Side-chain swaps in a minibinder against ChpT

Target, the protein phosphotransferase ChpT from Alphaproteobacteria: MQTDLPETEADLAALVGSRLCHDLISPLGAIGNGVELLTMSGVAMSPELQLIAESIASANARVKFFRIAFGQASAEHRLGRPELVTLMKALSQGGRMAYDWQVEGDQPRRAVKLAFLAILCLEPALPRGGTITIRHEDGAWLVSARAERTKSDPALWANLDGEPSAISPAQVQFALLPRAAAAQGRALRWEISDTGAAIAF

Starting minibinder, 75 residues: MARFRNRSGGGDEDDPLYELYEIAKRAYKVARLLYRLLRSRGDDSEIIRAIERAIDRFYDKYENLADILRRRRRR

A model of the two together, with the target as the first chain:
Amino acid sequence: MQTDLPETEADLAALVGSRLCHDLISPLGAIGNGVELLTMSGVAMSPELQLIAESIASANARVKFFRIAFGQASAEHRLGRPELVTLMKALSQGGRMAYDWQVEGDQPRRAVKLAFLAILCLEPALPRGGTITIRHEDGAWLVSARAERTKSDPALWANLDGEPSAISPAQVQFALLPRAAAAQGRALRWEISDTGAAIAF
Amino acid sequence: MARFRNRSGGGDEDDPLYELYEIAKRAYKVARLLYRLLRSRGDDSEIIRAIERAIDRFYDKYENLADILRRRRRR
């Protein structure tokens, strides 16, 4: 039996993703501790050990990012700038994407979740990499991407207007973001062009 | 380096669950390598045991997710 509602499939995917992220954090921590033990015990940092250390740090950052994007957030939970900047730096070190967190101060986790879902929507538009910048000024959030060339898909992006059409399982963020924004009383605006894309809320 | 998103802008979809599967699978491989290195040195047995438990957890998680991903792609 096929799924009758796209939001229902997206909600299930988010739940599975959130539980997986939760279950991966402790084992990833154990690996990180093992790497740290080797380096502190005088083991020379071979190219192989350096790659292991970088791979685990990158994995840990990405799991933490997904946990925030897919997880539930109470109205009282807040995230601090030092933690978020550290996370963005770690996410940037693993690939072709640079993430520039320009938001000041502590922010509600609910709002950070929307920003992280917006990042997930922007990433498919940057198949060759690029820079994603996150700003928050005067109560408004702007998550923008810049690249030499973007992959424009206006039909996919139209789902952000709150009238979802058929969304593939691989594109759940395009169902999740507008629902989460509406639940917080925020309206989404978006644009996509050949050299950039942006989501505001 | 696209280590956990081994995609060239095509091929596999930009599916967050598939990315998490790749992370768990790679973490499993790294954990096994690290386990062998630490055992060969005779280092702290408590950390070695924690890594051994992590190996089992990674294996279970990426196997479960592989099943979920297969079901999502059927019609």
């Amino acid at each position: 039996m096929q799924t009758d509602l796209p939001e229902t499939e997206a909600d299930l995917a988010a739940l599975v993703g959130s539980r997986l992220c939760h279950d991966l954090i402790s084992p990833l921590g154990a690996i990180g501790n093992g790497v740290e033990l080797l380096t502190m015990s005088g083991v020379a940092m071979s190219p192989e050990l350096q790659l292991i250390a970088e791979s685990i740090a990158s994995a840990n950052a990405r799991v933490k990012f997904f946990r925030i994007a897919f997880g539930q957030a109470s109205a009282e939970h807040r995230l601090g700038r030092p933690e978020l900047v550290t996370l963005m730096k770690a996410l940037s070190q693993g690939g072709r994407m640079a993430y520039d967190w320009q938001v000041e101060g502590d922010q509600p986790r609910r709002a950070v979740k929307l920003a992280f879902l917006a990042i997930l929507c922007l990433e498919p538009a940057l198949p060759r990499g690029g820079t994603i910048t996150i700003r928050h000024e005067d109560g408004a959030w702007l998550v923008s991407a810049r690249a030499e060339r973007t992959k424009s898909d206006p039909a996919l992006w139209a789902n952000l207007d709150g009238e979802p059409s058929a969304i593939s399982p691989a594109q759940v963020q395009f169902a999740l973001l507008p629902r989460a924004a509406a639940a917080q009383g925020r309206a989404l605006r978006w644009e996509i062009s050949d050299t950039g894309a942006a989501i505001a809320f | 380096m696209a280590r956990f998103r081994n995609r060239s802008g095509g091929g596999d979809e930009d599916d967050p669950l598939y990315e998490l599967y790749e992370i768990a699978k790679r973490a499993y491989k790294v954990a096994r390598l690290l386990y062998r290195l630490l055992r060969s040195r005779g280092d702290d047995s408590e950390i070695i045991r924690a890594i051994e438990r992590a190996i089992d957890r990674f294996y279970d998680k990426y196997e479960n997710l592989a099943d979920i991903l297969r079901r999502r792609r059927r019609r």

The site was a mostly helical, largely nonpolar face of ChpT. The binder's first helix lay along target F66, V63, I56, I52 and L38, and its second returned over target I31, P27, L24 and L20. Target D23 and R62 supplied charges alongside. All structures and binding outcomes here came from prediction, not measurement. Each round was compared with the parent sequence, the best design up to that point. Residues belong to the binder unless marked as the target's.

Round 1 was A27→L + I68→L + R72→E. A27 had grazed target L28, I68 had grazed target V16, and R72 had rested on target P169, hydrogen bonding to its backbone. The set was predicted to impair binding. L27 reached target L28 and A59, L68 had no steady partner, and E72 moved to target L12 as the binder shifted. Extra bulk at 27 or the lost hydrogen bond may have been responsible.

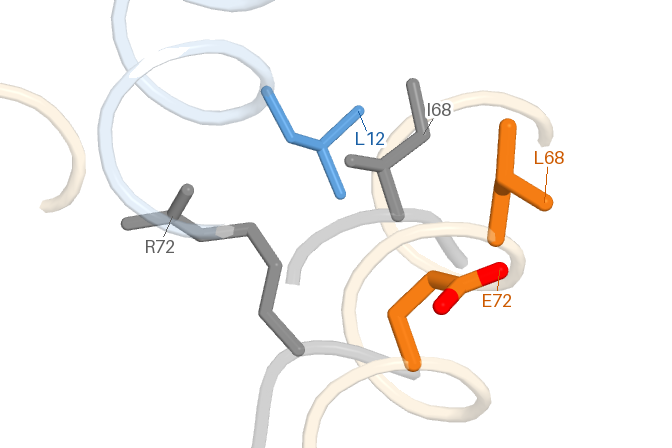
R72→E and I68→L near target L12, with the old binder overlaid on the new pose, old side chains gray, new ones orange and target residues blue. Throughout, dashed lines are the polar contacts of just the one model drawn; a bond that most other predictions lack is treated as absent in the text.

Round 2 tried A2→Q + A27→W + L34→Y. A2 and A27 had only brushed target G94 and L28, respectively, while L34 had sat among target I31, G34, V35 and L38. Predicted affinity was far lower, and the binder could not be placed reliably. Two large rings probably overfilled the contact face, though neither was tested alone.

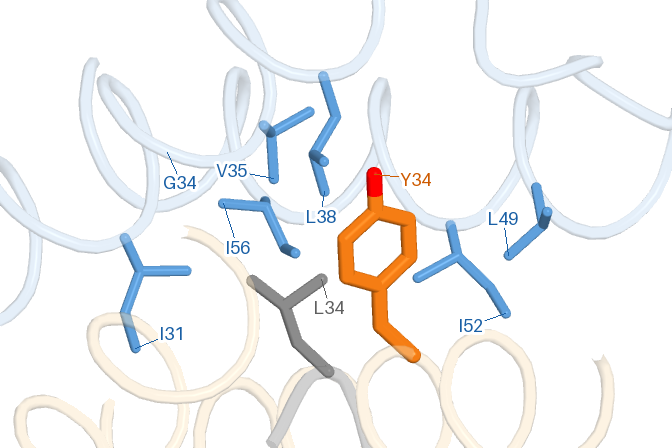
L34→Y with target I31, G34, V35 and L38.

Round 3 made L20→V, where the leucine had contacted target G17, C21 and F66. Predicted binding was essentially unchanged. Valine kept target C21 and F66, and A24 picked up target L24, suggesting that a smaller aliphatic group sufficed.

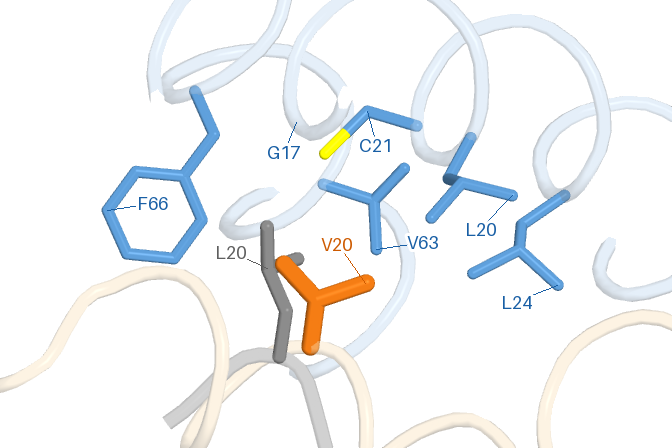
L20→V with target G17, C21 and F66.

Round 4 combined L17→V + L20→K + A50→F. L17 had lain against target A13 and V16, L20 against target G17, C21 and F66, and A50 at the edge of target A30. The swaps were predicted to weaken binding severely, leaving no dependable pose. Burying a lysine charge in a nonpolar pocket was a plausible cause, although the other swaps could have contributed.

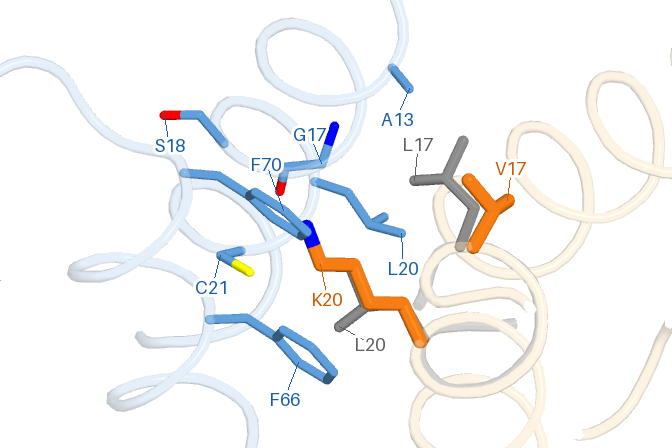
L20→K and L17→V, overlaid on the parent pose, with target A13, G17, C21 and F66.

Round 5 was L17→Y + E19→L + K61→E. L17 had touched target A13 and V16. E19 had lain on target F66 and formed a salt bridge with target R62, while K61 had crossed target L20 and L24 and paired with target D23. Predicted affinity was lower. Y17 hydrogen bonded to the backbone of target A13 and G17, and L19 kept target F66, but both salt bridges vanished. E61 now put a negative charge beside target D23, a likely penalty.

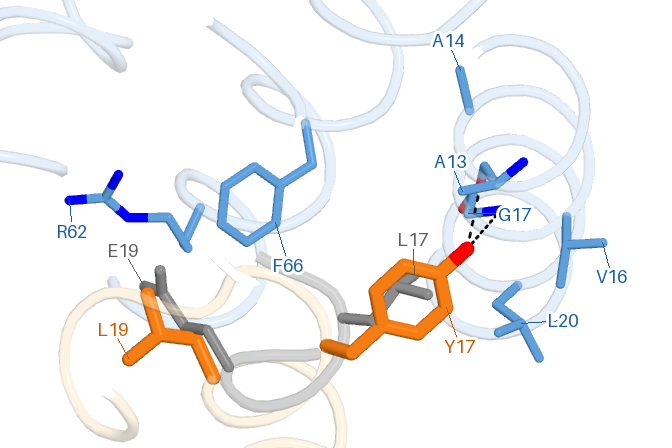
L17→Y and E19→L with target A13, G17, R62 and F66.

Round 6 trimmed a residue resting on target L20, with L65→A. Predicted affinity held about level. Alanine hardly reached that leucine, but I68 settled onto target V16, perhaps compensating.

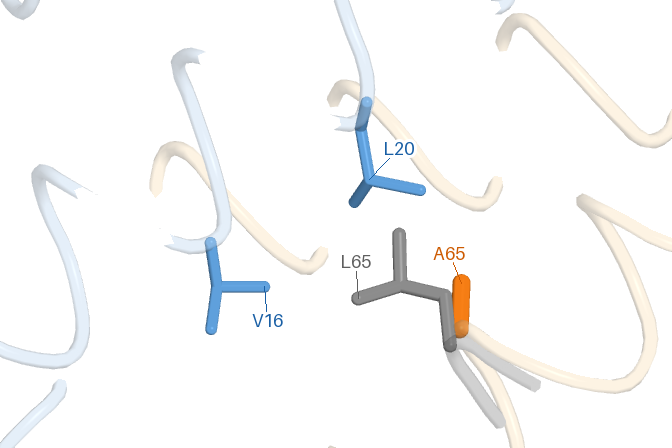
L65→A with target V16 and L20.

Round 7 tested R5→F in the opening loop, where the arginine had paired with target E123 while sitting near the like-charged target R62. No real change in binding was predicted. Phenylalanine lay against target S58 and R62. Removing an attraction and a repulsion together may have evened out.

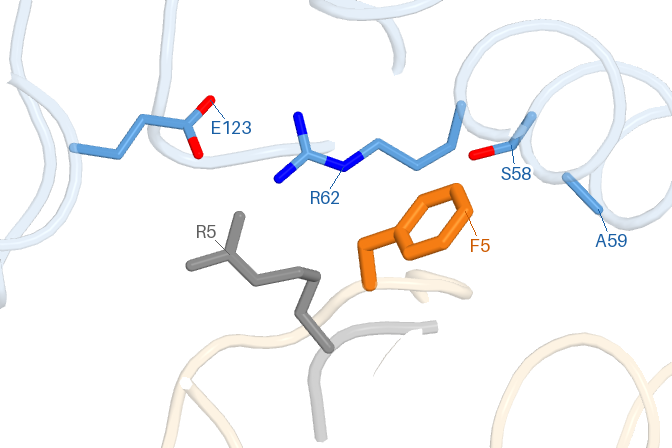
R5→F with target S58, R62 and E123.

Round 8 joined R7→A + L20→V + L34→F. R7 had lacked a steady partner, L20 had met target G17, C21 and F66, and L34 had met target I31, G34, V35 and L38. This combination was predicted to impair binding. F34 kept target V35 and L38 but traded target I31 and G34 for L49 and I52. The binder shifted, and R41 lost its hydrogen bond to target S41. Since V20 alone had been neutral and A7 remained unengaged, the ring at 34 was the likeliest cause.

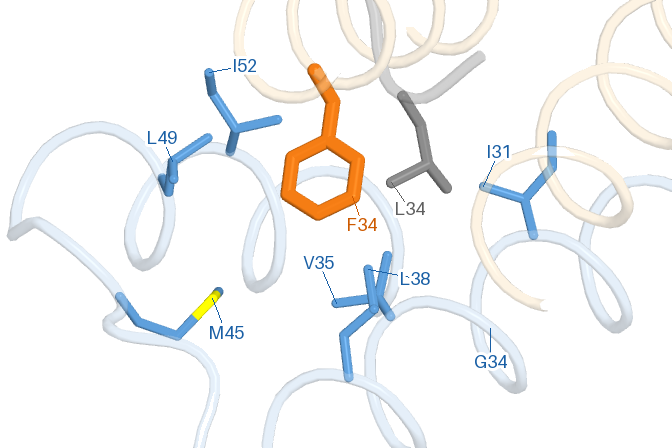
L34→F with target I31, V35, L38, L49 and I52.

Round 9 put L20→W into the pocket formed by target G17, C21 and F66. Predicted affinity fell sharply, and no credible pose emerged. A pocket that accepted leucine or valine apparently had no room for an indole.

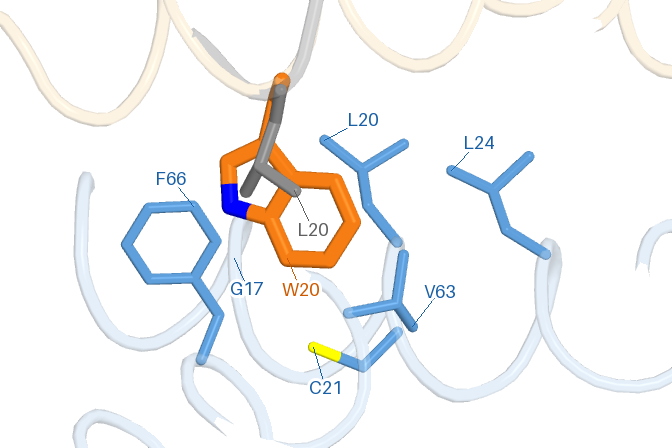
L20→W with target G17, C21 and F66.

Round 10 made R57→E. The arginine had leaned on target P27 and formed a salt bridge with target D23. The swap was predicted to improve binding and entered the parent sequence. E57 kept target P27, and D43 gained target L37. The contacts did not readily explain the benefit, although the bridge had looked dispensable, having also disappeared without cost in rounds 3, 6 and 7.

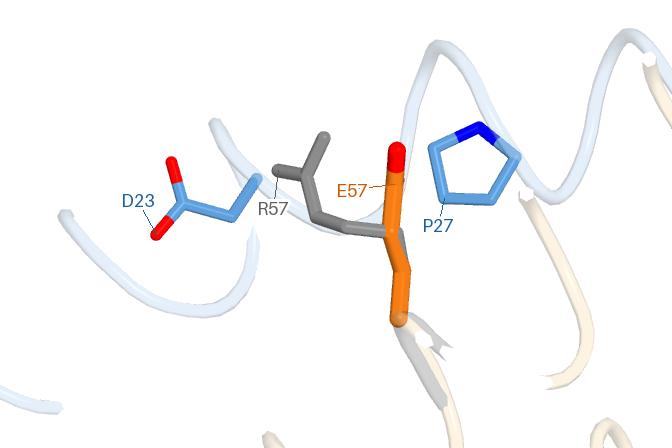
R57→E with target D23 and P27.

Round 11 tried R3→W + L20→Y + F58→M. R3 had made no lasting contact, L20 had touched target L20, C21 and F66, and F58 had covered target L24, P27, L28 and I31. Binding was predicted to be much weaker, with no trustworthy placement. Tyrosine probably crowded position 20 as tryptophan seemed to, and losing the broad ring at 58 may have added to the damage.

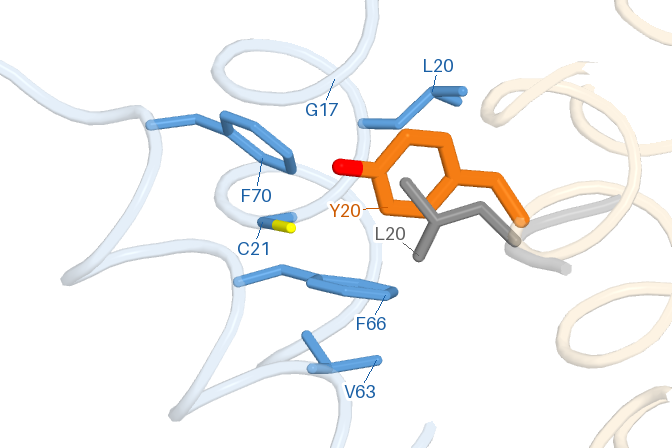
L20→Y with target L20, C21 and F66.

Round 12 changed the first residue, M1→Q, whose backbone had hydrogen bonded to that of target G94. Predicted affinity stayed about the same. Glutamine only skimmed that glycine, so this terminal contact seemed to matter little.

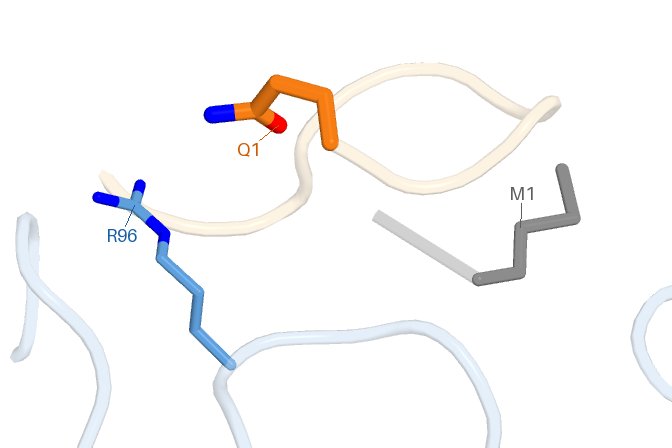
M1→Q near target R96, with the old binder overlaid on the new pose.

Round 13 was A54→V, at an alanine lying on target P27. It was predicted to weaken binding. Valine touched target P27 and I31, but E57 came off target P27, L34 off target G34, and D43 off target L37. The branched side chain may have wedged the helices apart, and valine also suits a helix less well than alanine.

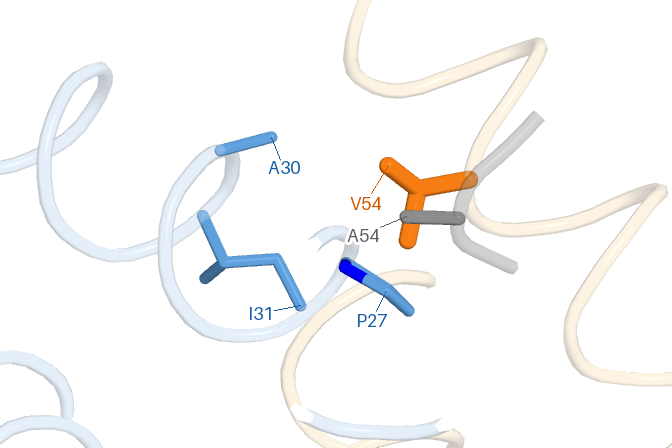
A54→V with target P27, A30 and I31.

Round 14 combined P16→R + A31→L + E57→Y. P16 had nestled against target F66, F70 and V172, A31 against target I31, and E57 against target P27. Predicted affinity was far lower, and the complex had no convincing arrangement. A charge against the aromatic patch or crowding at 31 could explain this, but the effects could not be separated.

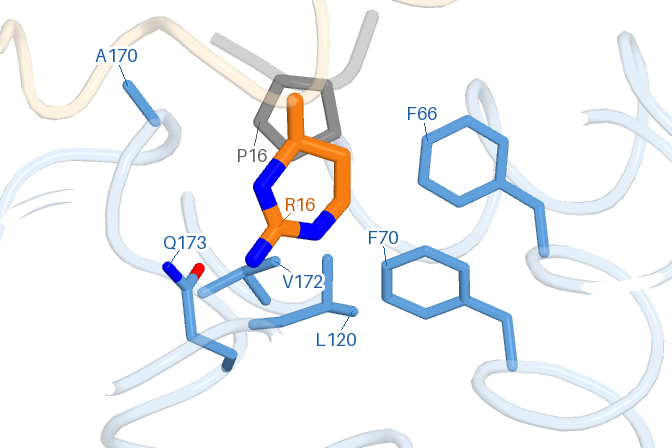
P16→R with target F66, F70 and V172.

Round 15 made D44→L in the loop between the helices, where the aspartate had just reached target L37. The swap was predicted to impair binding. Leucine found no stable partner, while R41 lost target V43 and D43 lost target L37. The aspartate may have helped shape the turn.

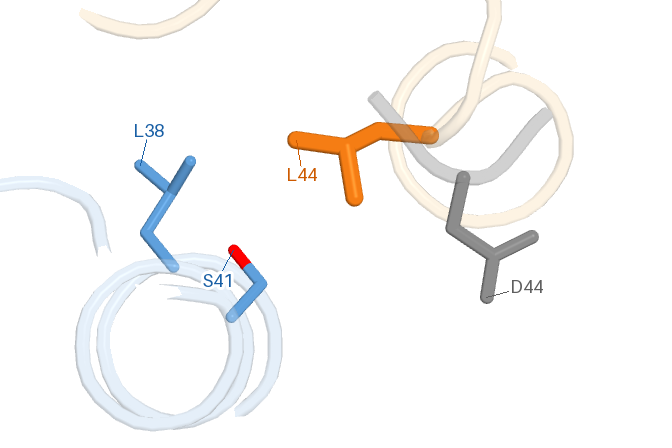
D44→L near target L38 and S41, with the old binder overlaid on the new pose.

Round 16 tested N64→L, at a position without a steady target contact. Predicted affinity was higher, and L64 joined E57 in the parent sequence. Leucine only brushed target T3, R19 and L20, but the binder shifted: P16 gained target V16, and L17 moved from target A13 to L12 and L15. The benefit may have come from this reseating or from leucine's greater preference for a helix.

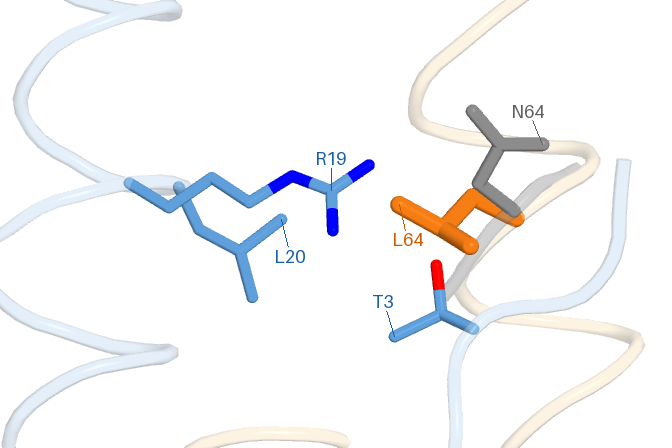
N64→L with target T3, R19 and L20.

Round 17 was E19→Q + A31→G + L37→I. E19 had touched target F66 and paired with target R62, A31 had contacted target I31, and L37 had contacted target L38. Together they were predicted to strengthen binding, and all were kept. Q19 retained target F66 without the salt bridge, G31 scarcely met target I31, and I37 stayed on target L38. L33 gained target E48 and L34 gained target I52, while R41 lost its hydrogen bonds to target S41. Less bulk at 31 may have let the helix settle, but no swap could be credited individually.

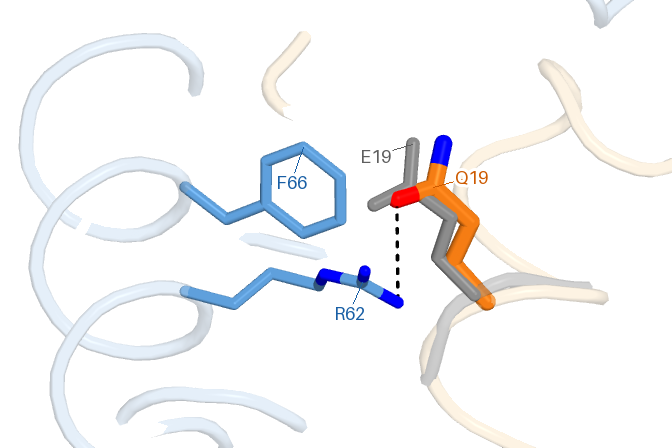
E19→Q with target R62 and F66.

The best design carried E19→Q + A31→G + L37→I + R57→E + N64→L. Its modelled interface was confident and its predicted affinity far higher than at the start: MARFRNRSGGGDEDDPLYQLYEIAKRAYKVGRLLYRILRSRGDDSEIIRAIERAIDEFYDKYELLADILRRRRRR

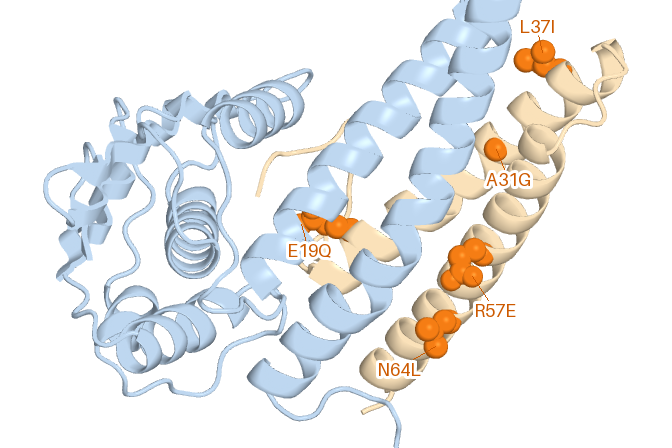
The final complex, with the target pale blue, the binder pale orange and side chains differing from the start as orange spheres.

The predictions favored closely fitting nonpolar side chains on both helices. On the first, P16 lay on target F66 and F70, position 20 took leucine or valine against target C21 and F66, and I23, V30 and L34 continued the stripe across target V63, I56, I52 and V35. On the second, F58 covered target L24, P27, L28 and I31, and K61 supplied a positive charge beside target D23. Several of these residues were never varied alone, so their roles rested mainly on contacts.

The predictions also favored alanine at 54, aspartate at 44, glutamate at 57 and leucine at 64, with small residues at 27 and 31 less firmly supported. Salt bridges from 5, 19 and 57 appeared dispensable. The clearest things to avoid were tryptophan at 20, valine at 54 and leucine at 44. Combined swaps also argued against tyrosine or lysine at 20, rings at 34, arginine at 16 and an acid at 61.